A tyrosine on an exposed strand, with both its ring and its backbone open to a partner, lay at the center of the site on the target, an EsaC protein analog (Listeria type 3) from Streptococcaceae. The binder was a 123-residue nanobody. All structures and effects on binding described here were computed, and are presumably sensible estimates but not measurements.

Target sequence: MLPIGSIVYLKEGNRKIMVLNRGAILNQEGENIIFDYSGCIYPVGLEAEHVFYFNEENVDRVIFEGFKDEEESRYQELYRQWLAENATRLKKGKTGND

Starting binder: QVQLQESGGGLVQAGGSLRLSCTTSGRALDTYVLSWFRQAPGEEREFVGAILWKEGLWDYADSVKGRFTISRDNAKNTFYLQMNSLKTEDTAVYYCAAKRVMVGRPNRTHAYWGQGTQVTVSS

This is the structural model for those sequences.
Amino acid sequence: MLPIGSIVYLKEGNRKIMVLNRGAILNQEGENIIFDYSGCIYPVGLEAEHVFYFNEENVDRVIFEGFKDEEESRYQELYRQWLAENATRLKKGKTGND
Amino acid sequence: QVQLQESGGGLVQAGGSLRLSCTTSGRALDTYVLSWFRQAPGEEREFVGAILWKEGLWDYADSVKGRFTISRDNAKNTFYLQMNSLKTEDTAVYYCAAKRVMVGRPNRTHAYWGQGTQVTVSS
Repeated sequence: MLPIGSIVYLKEGNRKIMVLNRGAILNQEGENIIFDYSGCIYPVGLEAEHVFYFNEENVDRVIFEGFKDEEESRYQELYRQWLAENATRLKKGKTGND
Repeated sequence: QVQLQESGGGLVQAGGSLRLSCTTSGRALDTYVLSWFRQAPGEEREFVGAILWKEGLWDYADSVKGRFTISRDNAKNTFYLQMNSLKTEDTAVYYCAAKRVMVGRPNRTHAYWGQGTQVTVSS
């Protein structure tokens, strides 16, 4: 799982995207759908018009891996535990297989 | 599909205020980017402002910052453009638009547009 502040290219994209959140949830048609990440355009930052929700399989290339210390490692462990506990309530968002 | 309808346009004196409304097709708009654009005769369509309520994000064009405010009312499936301190340069047809947040692919998502409402600012 990528740390926040990581910079990536998405498949079929030509813009650098900076990872801002992990476990991003959208309500789509009455269901809560979880994505691995949400992010913004690097170097612009957050704009209402350009927020992206995506999964690991959407990542084409990691340009920069964000800062990762012991706190990040503990966060990722807790996140995996939380995700396992909530697997039946949340659907993983599907992307790009239309 | 999303249907949009603007209302509230009209004639107003410079320095005055006007509030535009955009009513949507009865869906909750939490995961939509809600936008206002404007177009004066013979000019290109210009971005005015946008809101993404899910993320608590608000953007405005520099020409309207501090004068215009976007708000929404979830109970009515309506969002607004409050226009204050109007100038003759604000005269245009105003359009509302809605677009789902980008998911998976950074390809364009389909944007839905209203038919427009005329705002005329007289000196």

Residues were numbered sequentially along each chain, not by an antibody scheme. The binder's CDR3 loop paired with the backbone of that tyrosine, target Y53. CDR2 covered the target's L46 to V51 loop, which includes the acidic E47 and E49, and CDR1 reached target L26. Each round modified the current lead, initially the starting binder.

Round 1 tested E55L in CDR2, where the glutamate touched target V51 and hydrogen-bonded to Y53. Predicted engagement of the target waned, and the mutation was dropped. The variant could not be placed reliably, but this position may prefer a polar side chain.

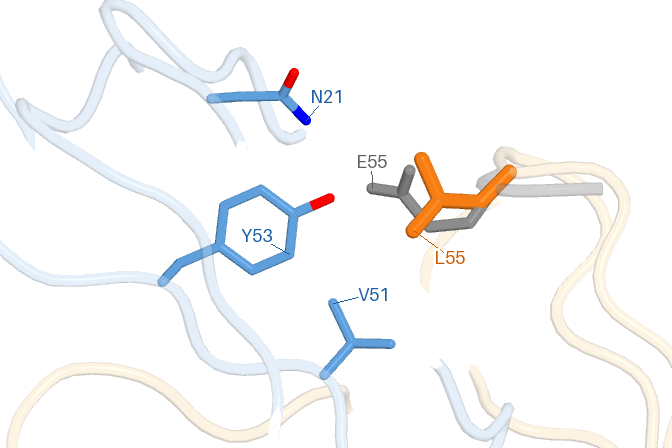
E55L near target N21, V51 and Y53, with the old side chain gray, the new one orange and target residues blue. The close-ups each come from a single predicted structure, whose polar contacts are dashed; the text follows the consensus of the predictions, so the two can differ.

Round 2 made A28S at a CDR1 alanine with no persistent target contact. The computed effect was about neutral, and the current lead stayed. Serine likewise found no lasting partner, which probably explained the similarity.

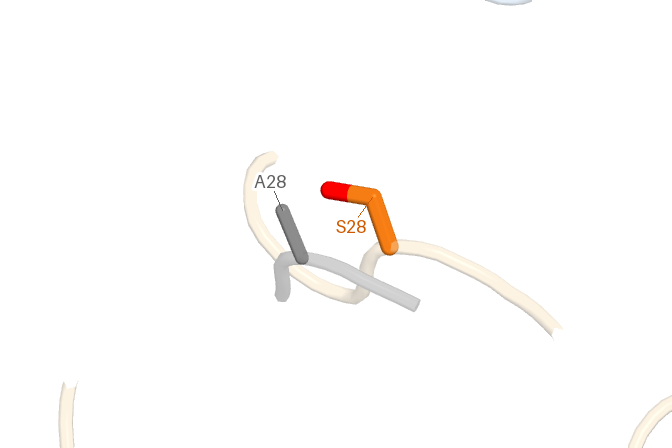
A28S, with no target residue near enough to be drawn.

Round 3 introduced V33H in CDR1, where valine rested against target A48 and E49. The mutation was predicted to be highly detrimental and was rejected. No dependable pose emerged; a larger, polar ring plausibly did not fit against this loop.

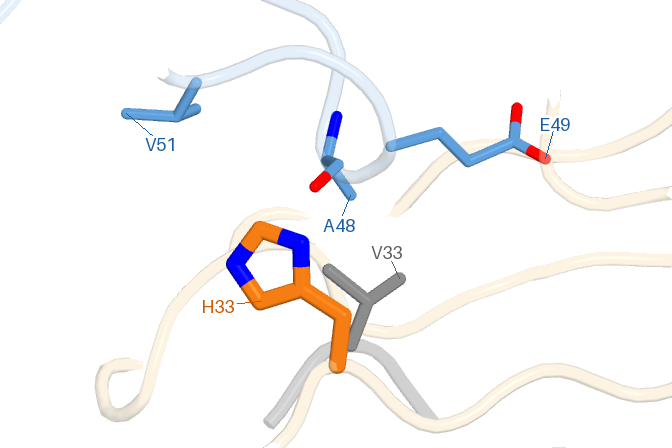
V33H laid onto the earlier design's pose, beside target A48, E49 and V51.

Round 4 tested L57F at a CDR2 leucine that contacted target L46 and A48. The modelled complex was weaker, so leucine remained. The variant's placement was uncertain, although the rigid aromatic ring may have been too bulky.

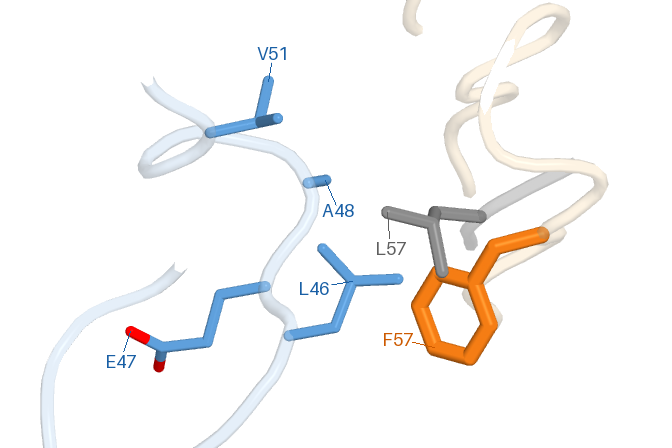
L57F beside target L46, E47, A48 and V51.

Round 5 combined T31N in CDR1 with M102G and G104Y in CDR3. The threonine had touched target L26 and the methionine target F52, while binder positions 102 and 104 both paired with the Y53 backbone. Predicted engagement declined, and the set was discarded. No trustworthy pose was obtained, and the loss could not be assigned to one mutation.

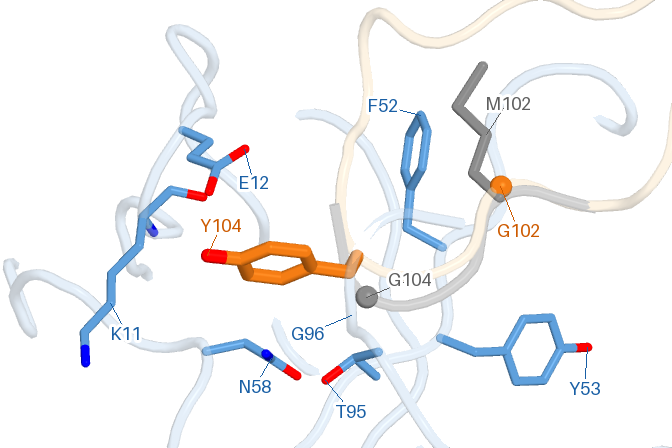
G104Y and M102G, with target residues including E12, F52, Y53 and T95.

Round 6 brought together A28S, L57V and M102N. The alanine had no stable partner, the leucine lay against target L46 and A48, and the methionine met target F52 and the Y53 backbone. The effect was a large predicted improvement, and this variant became the current lead.

Binder N102 kept the methionine's contacts and added hydrogen bonds to the backbone of target E49 and V51. Binder V57 touched target L46, E47 and A48. In CDR1, S28 and D30 hydrogen-bonded to target N27 and T31 reached target Q28, while binder F47 and A50 lost contact with target E49. An amide can satisfy exposed backbone groups as methionine cannot, making N102 a plausible contributor. The credit nevertheless belonged to the set, particularly as A28S alone had been neutral.

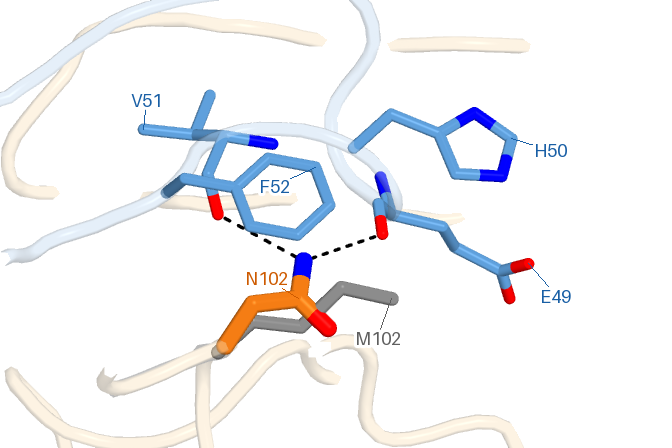
M102N beside target E49, H50, V51 and F52.

Round 7 made K99Y at a CDR3 lysine that only grazed target E49. This was predicted to harm binding severely and was not kept. The variant had no well-defined pose. A positive charge near the acidic loop may have mattered more than the light contact suggested.

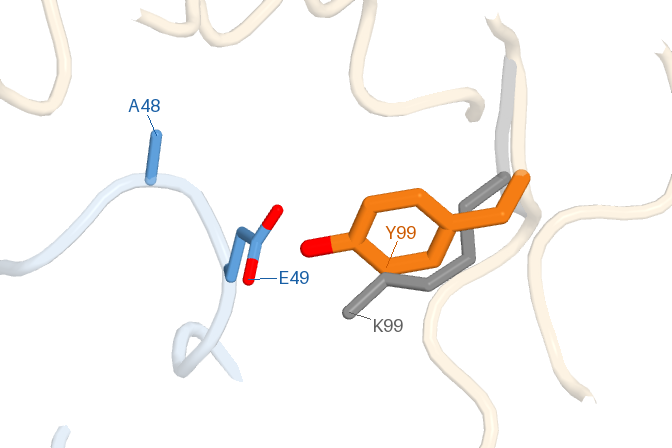
K99Y laid onto the earlier design's pose, near target A48 and E49.

Round 8 combined K54A and E55D in CDR2 with V103I in CDR3. The lysine had touched target L26, the glutamate Y53, and the valine F35 and T95. The computed complex was weaker, and the current lead stood. Binder A54 scarcely reached L26, D55 kept the hydrogen bond to Y53 without the packing, and I103 retained the valine's partners. Elsewhere, binder R100 gained a salt bridge to target D98, and S28 lost packing against target N27. The shorter CDR2 side chains may have been responsible, but neither was tested alone.

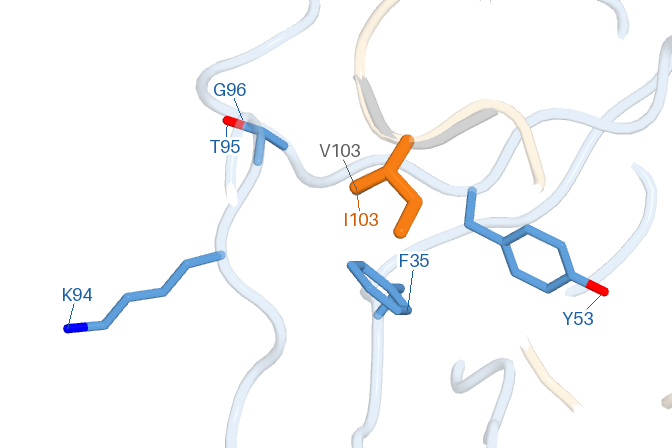
V103I among target F35, Y53, K94, T95 and G96.

Round 9 applied D30Y, V57W and N102L. The aspartate had bonded to the backbone of target N27, the valine had covered L46 to A48, and the asparagine had bonded to the E49, V51 and Y53 backbone. Predicted engagement fell sharply, and none was retained. No reliable pose was found; added bulk and lost polar groups were both possible causes.

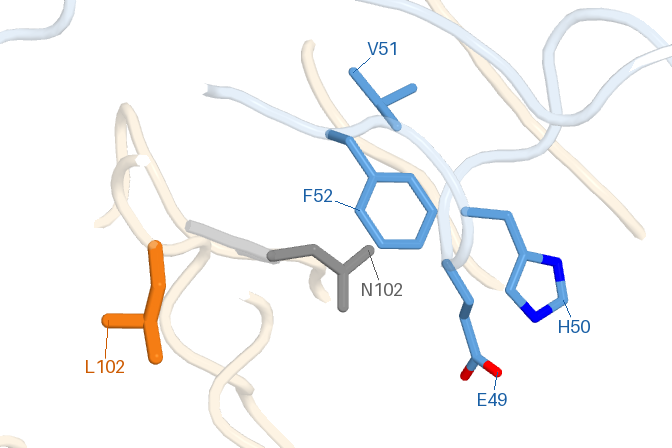
N102L laid onto the earlier design's pose, beside target E49 to F52.

Round 10 tested N102D alone, replacing the amide that bonded to target E49 and V51. The computed effect was a large reduction in engagement, so asparagine stayed. Aspartate preserved the contacts with target F52 and Y53 but lost those loop bonds. CDR1 also lost bonds to target N27, although binder P106 gained contact with target L10 and G13. A carboxylate cannot donate hydrogen bonds to backbone carbonyls, which probably explained why so similar a shape fared poorly.

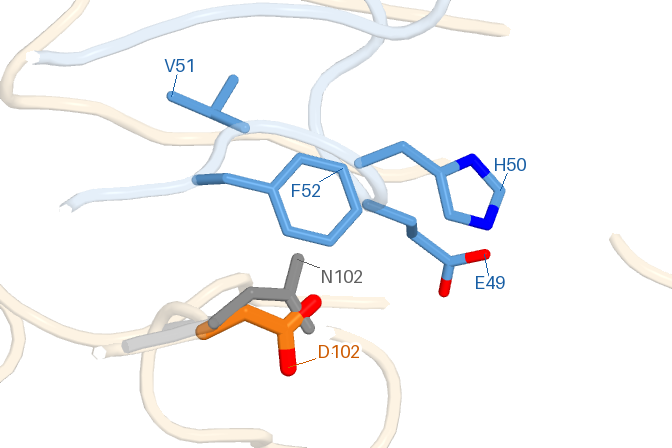
N102D beside target E49, H50, V51 and F52.

Round 11 joined V33I, N102D and G104L, altering the valine against target A48 and E49, the loop-binding asparagine, and the glycine paired with target Y53. The combination was predicted to be strongly detrimental and was set aside. Its binding geometry was unresolved. N102D could have sufficed for the loss, so little could be inferred about the other mutations.

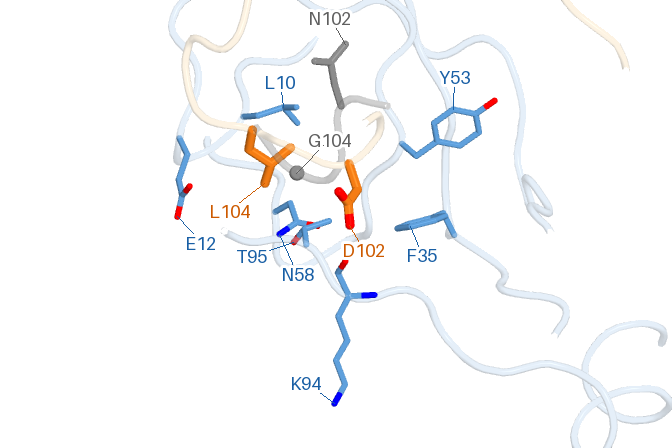
G104L and N102D, with target residues including L10, E12, F35 and Y53.

Round 12 combined D30T, K54M and G104I, at residues that had contacted target N27, L26 and Y53, respectively. The modelled complex was much weaker, and the current lead was unchanged. With no credible pose, the cause remained open, though a branched residue replacing glycine might have strained CDR3.

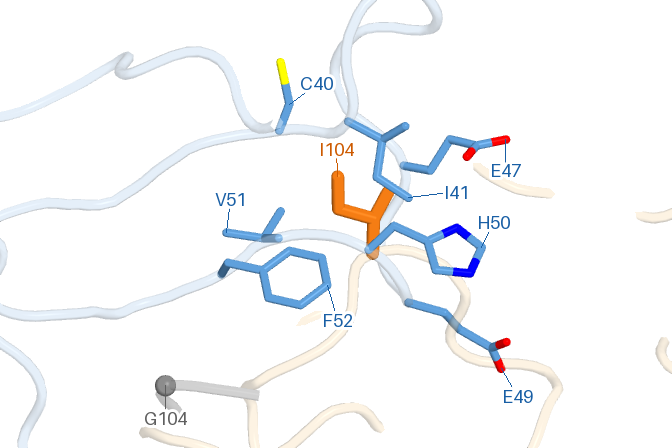
G104I laid onto the earlier design's pose, with target residues including E49, H50, V51 and F52.

Round 13 made N102F at the asparagine that linked target E49, V51 and Y53 through their backbone. Predicted engagement dropped steeply, and the mutation was rejected. Phenylalanine lay against target H50 and F52 and kept the Y53 pairing, but the loop hydrogen bonds vanished, as did the bond from binder D30 to target N27. Extra packing apparently could not replace a hydrogen-bond donor.

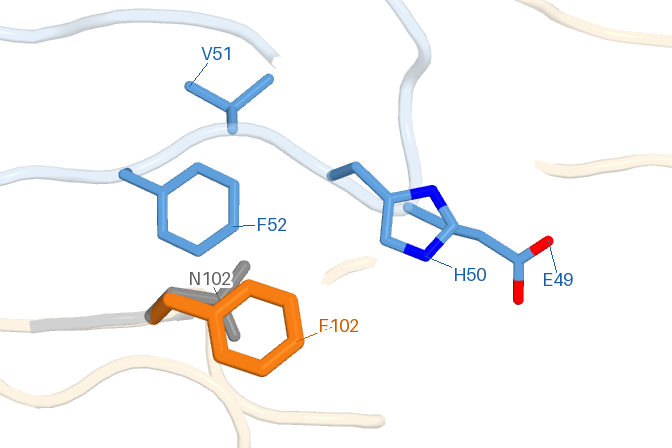
N102F beside target E49, H50, V51 and F52.

Round 14 isolated G104Y, where glycine met the target only through backbone pairing with Y53. The effect on computed engagement was unfavorable, and glycine was kept. Tyrosine maintained the pairing, touched target L10, K11, E12, N58 and T95, and bonded to the E12 backbone, while binder D30 lost its bond to target N27. The richer local contacts did not explain the result; accommodating a side chain here may have shifted the binder.

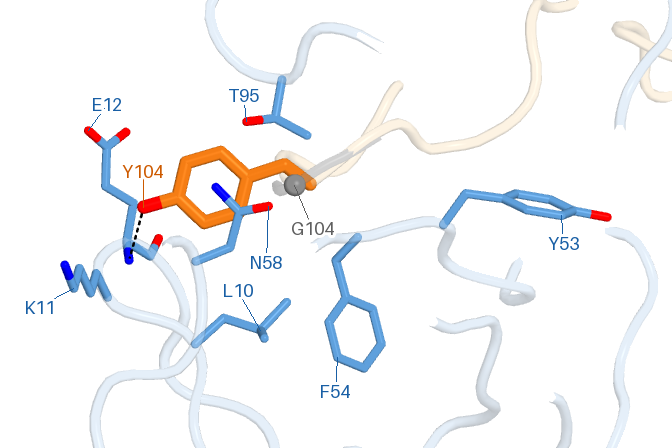
G104Y among target residues including L10, E12, Y53, N58 and T95.

Round 15 tested W58T at a CDR2 tryptophan without a consistent target contact. The mutation was predicted to benefit binding and entered the current lead. Threonine only brushed target A48. Binder F47 and A50 regained contact with target E49 as V33 lost it, binder E55 lost its bond and packing with target Y53, and binder D59 approached the like-charged target E47. These mixed changes offered no clear explanation, although the smaller residue may have let CDR2 settle differently.

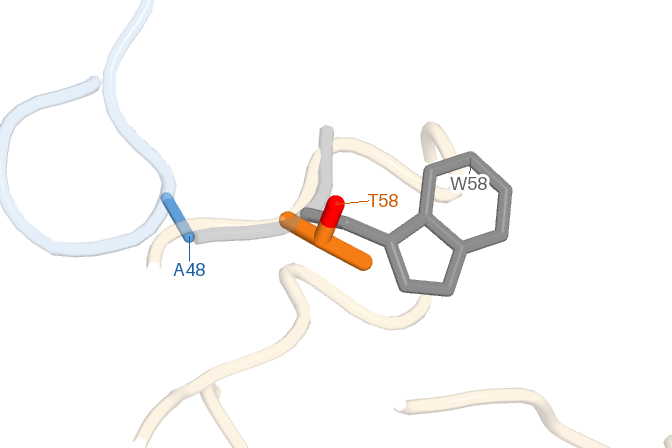
W58T near target A48.

Round 16 introduced N102L alone, at the asparagine still bonded to the backbone of target E49, V51 and Y53. The predicted complex was far weaker, and the mutation was dropped. Leucine made only glancing contact with target F52 and Y53. Binder V57 lost target E47, while V33 regained target E49. Removal of the amide was again the likeliest cause.

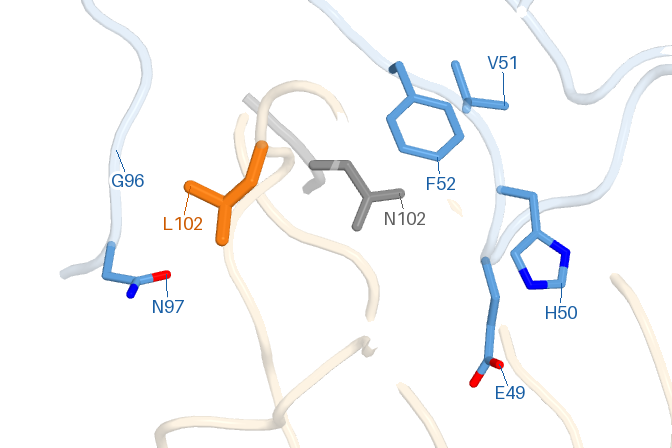
N102L with target E49 to F52, G96 and N97.

Round 17 made E55F at a glutamate that now only skimmed target Y53. Modelled engagement diminished greatly, so glutamate remained. Phenylalanine hardly reached target N21 and Y53, and direct contacts did not account for the loss. Together with E55L, the result suggested that a hydrophobic group was poorly suited here, whether or not the glutamate bonded to Y53.

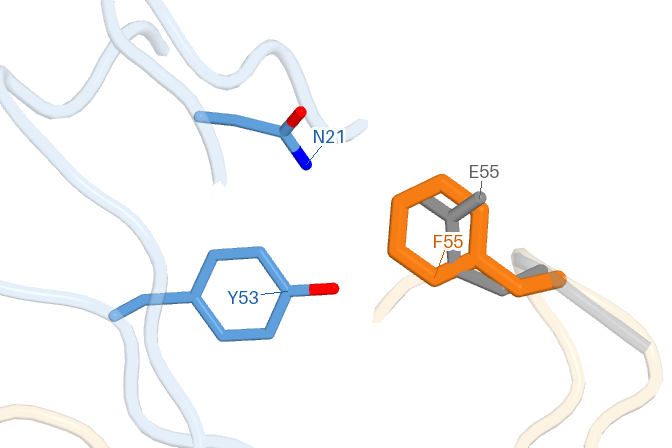
E55F near target N21 and Y53.

Round 18 tested H110Y in CDR3, where histidine lay at the limit of contact with target E49. The computed effect was improved engagement, and the variant became the current lead. Tyrosine hydrogen-bonded to E49, and binder K99 exchanged a salt bridge with that residue for a bond to its backbone. Binder V33 gained contact with E49 as A50 lost it. The longer reach of the phenolic hydroxyl probably supplied a bond that histidine could not.

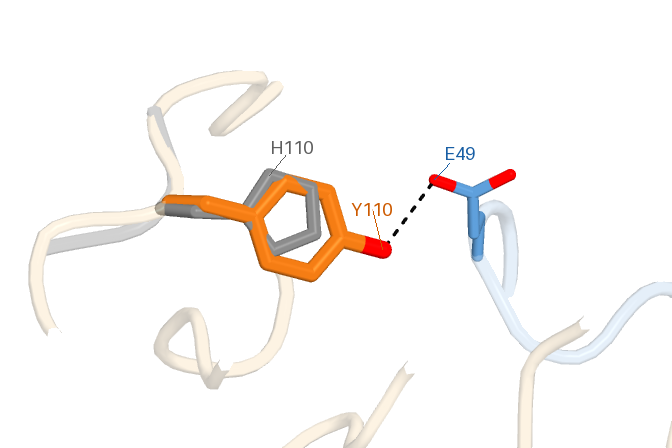
H110Y beside target E49.

Round 19 repeated N102D in this background, where asparagine still bonded to target E49 and V51. It was predicted to be very damaging and was not adopted. Aspartate kept the contacts with target F52 and Y53 but lost the loop bonds, and binder V57 lost target E47. The missing donor, perhaps compounded by negative charge beside an acidic loop, remained the likely reason.

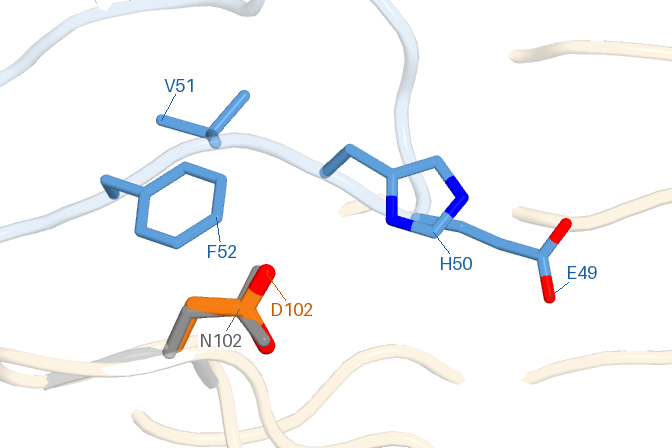
N102D with target E49, H50, V51 and F52.

The best design overall came from round 18 and carried A28S, L57V, W58T, M102N and H110Y. Its interface was modelled with confidence, and its predicted binding was far better than that of the starting binder.

Final binder: QVQLQESGGGLVQAGGSLRLSCTTSGRSLDTYVLSWFRQAPGEEREFVGAILWKEGVTDYADSVKGRFTISRDNAKNTFYLQMNSLKTEDTAVYYCAAKRVNVGRPNRTYAYWGQGTQVTVSS

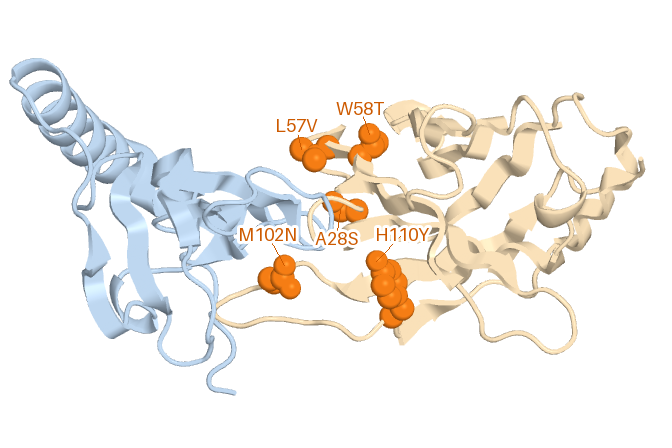
The whole final complex, with the target pale blue, the binder pale orange and side chains that differ from the start as orange spheres.

Overall, the predictions favored a binder that paired with the backbone of target Y53 through positions 102 and 104 and offered hydrogen-bond donors to the adjacent acidic loop. The clearest preference was for asparagine at binder position 102, alongside glycine at 104, and lysine at 99 and tyrosine at 110 facing target E49. The best design also had compact valines at 33 and 57 against that loop, threonine at 58 and glutamate at 55. Its S28 and D30 bonded to target N27, though their individual benefit was not established. The predictions disfavored acidic or hydrophobic replacements for N102, rings at 33, 57, 99 and 104, and hydrophobic residues at 55. Larger side chains that merely added contacts did not make up for lost hydrogen bonds to the target's backbone.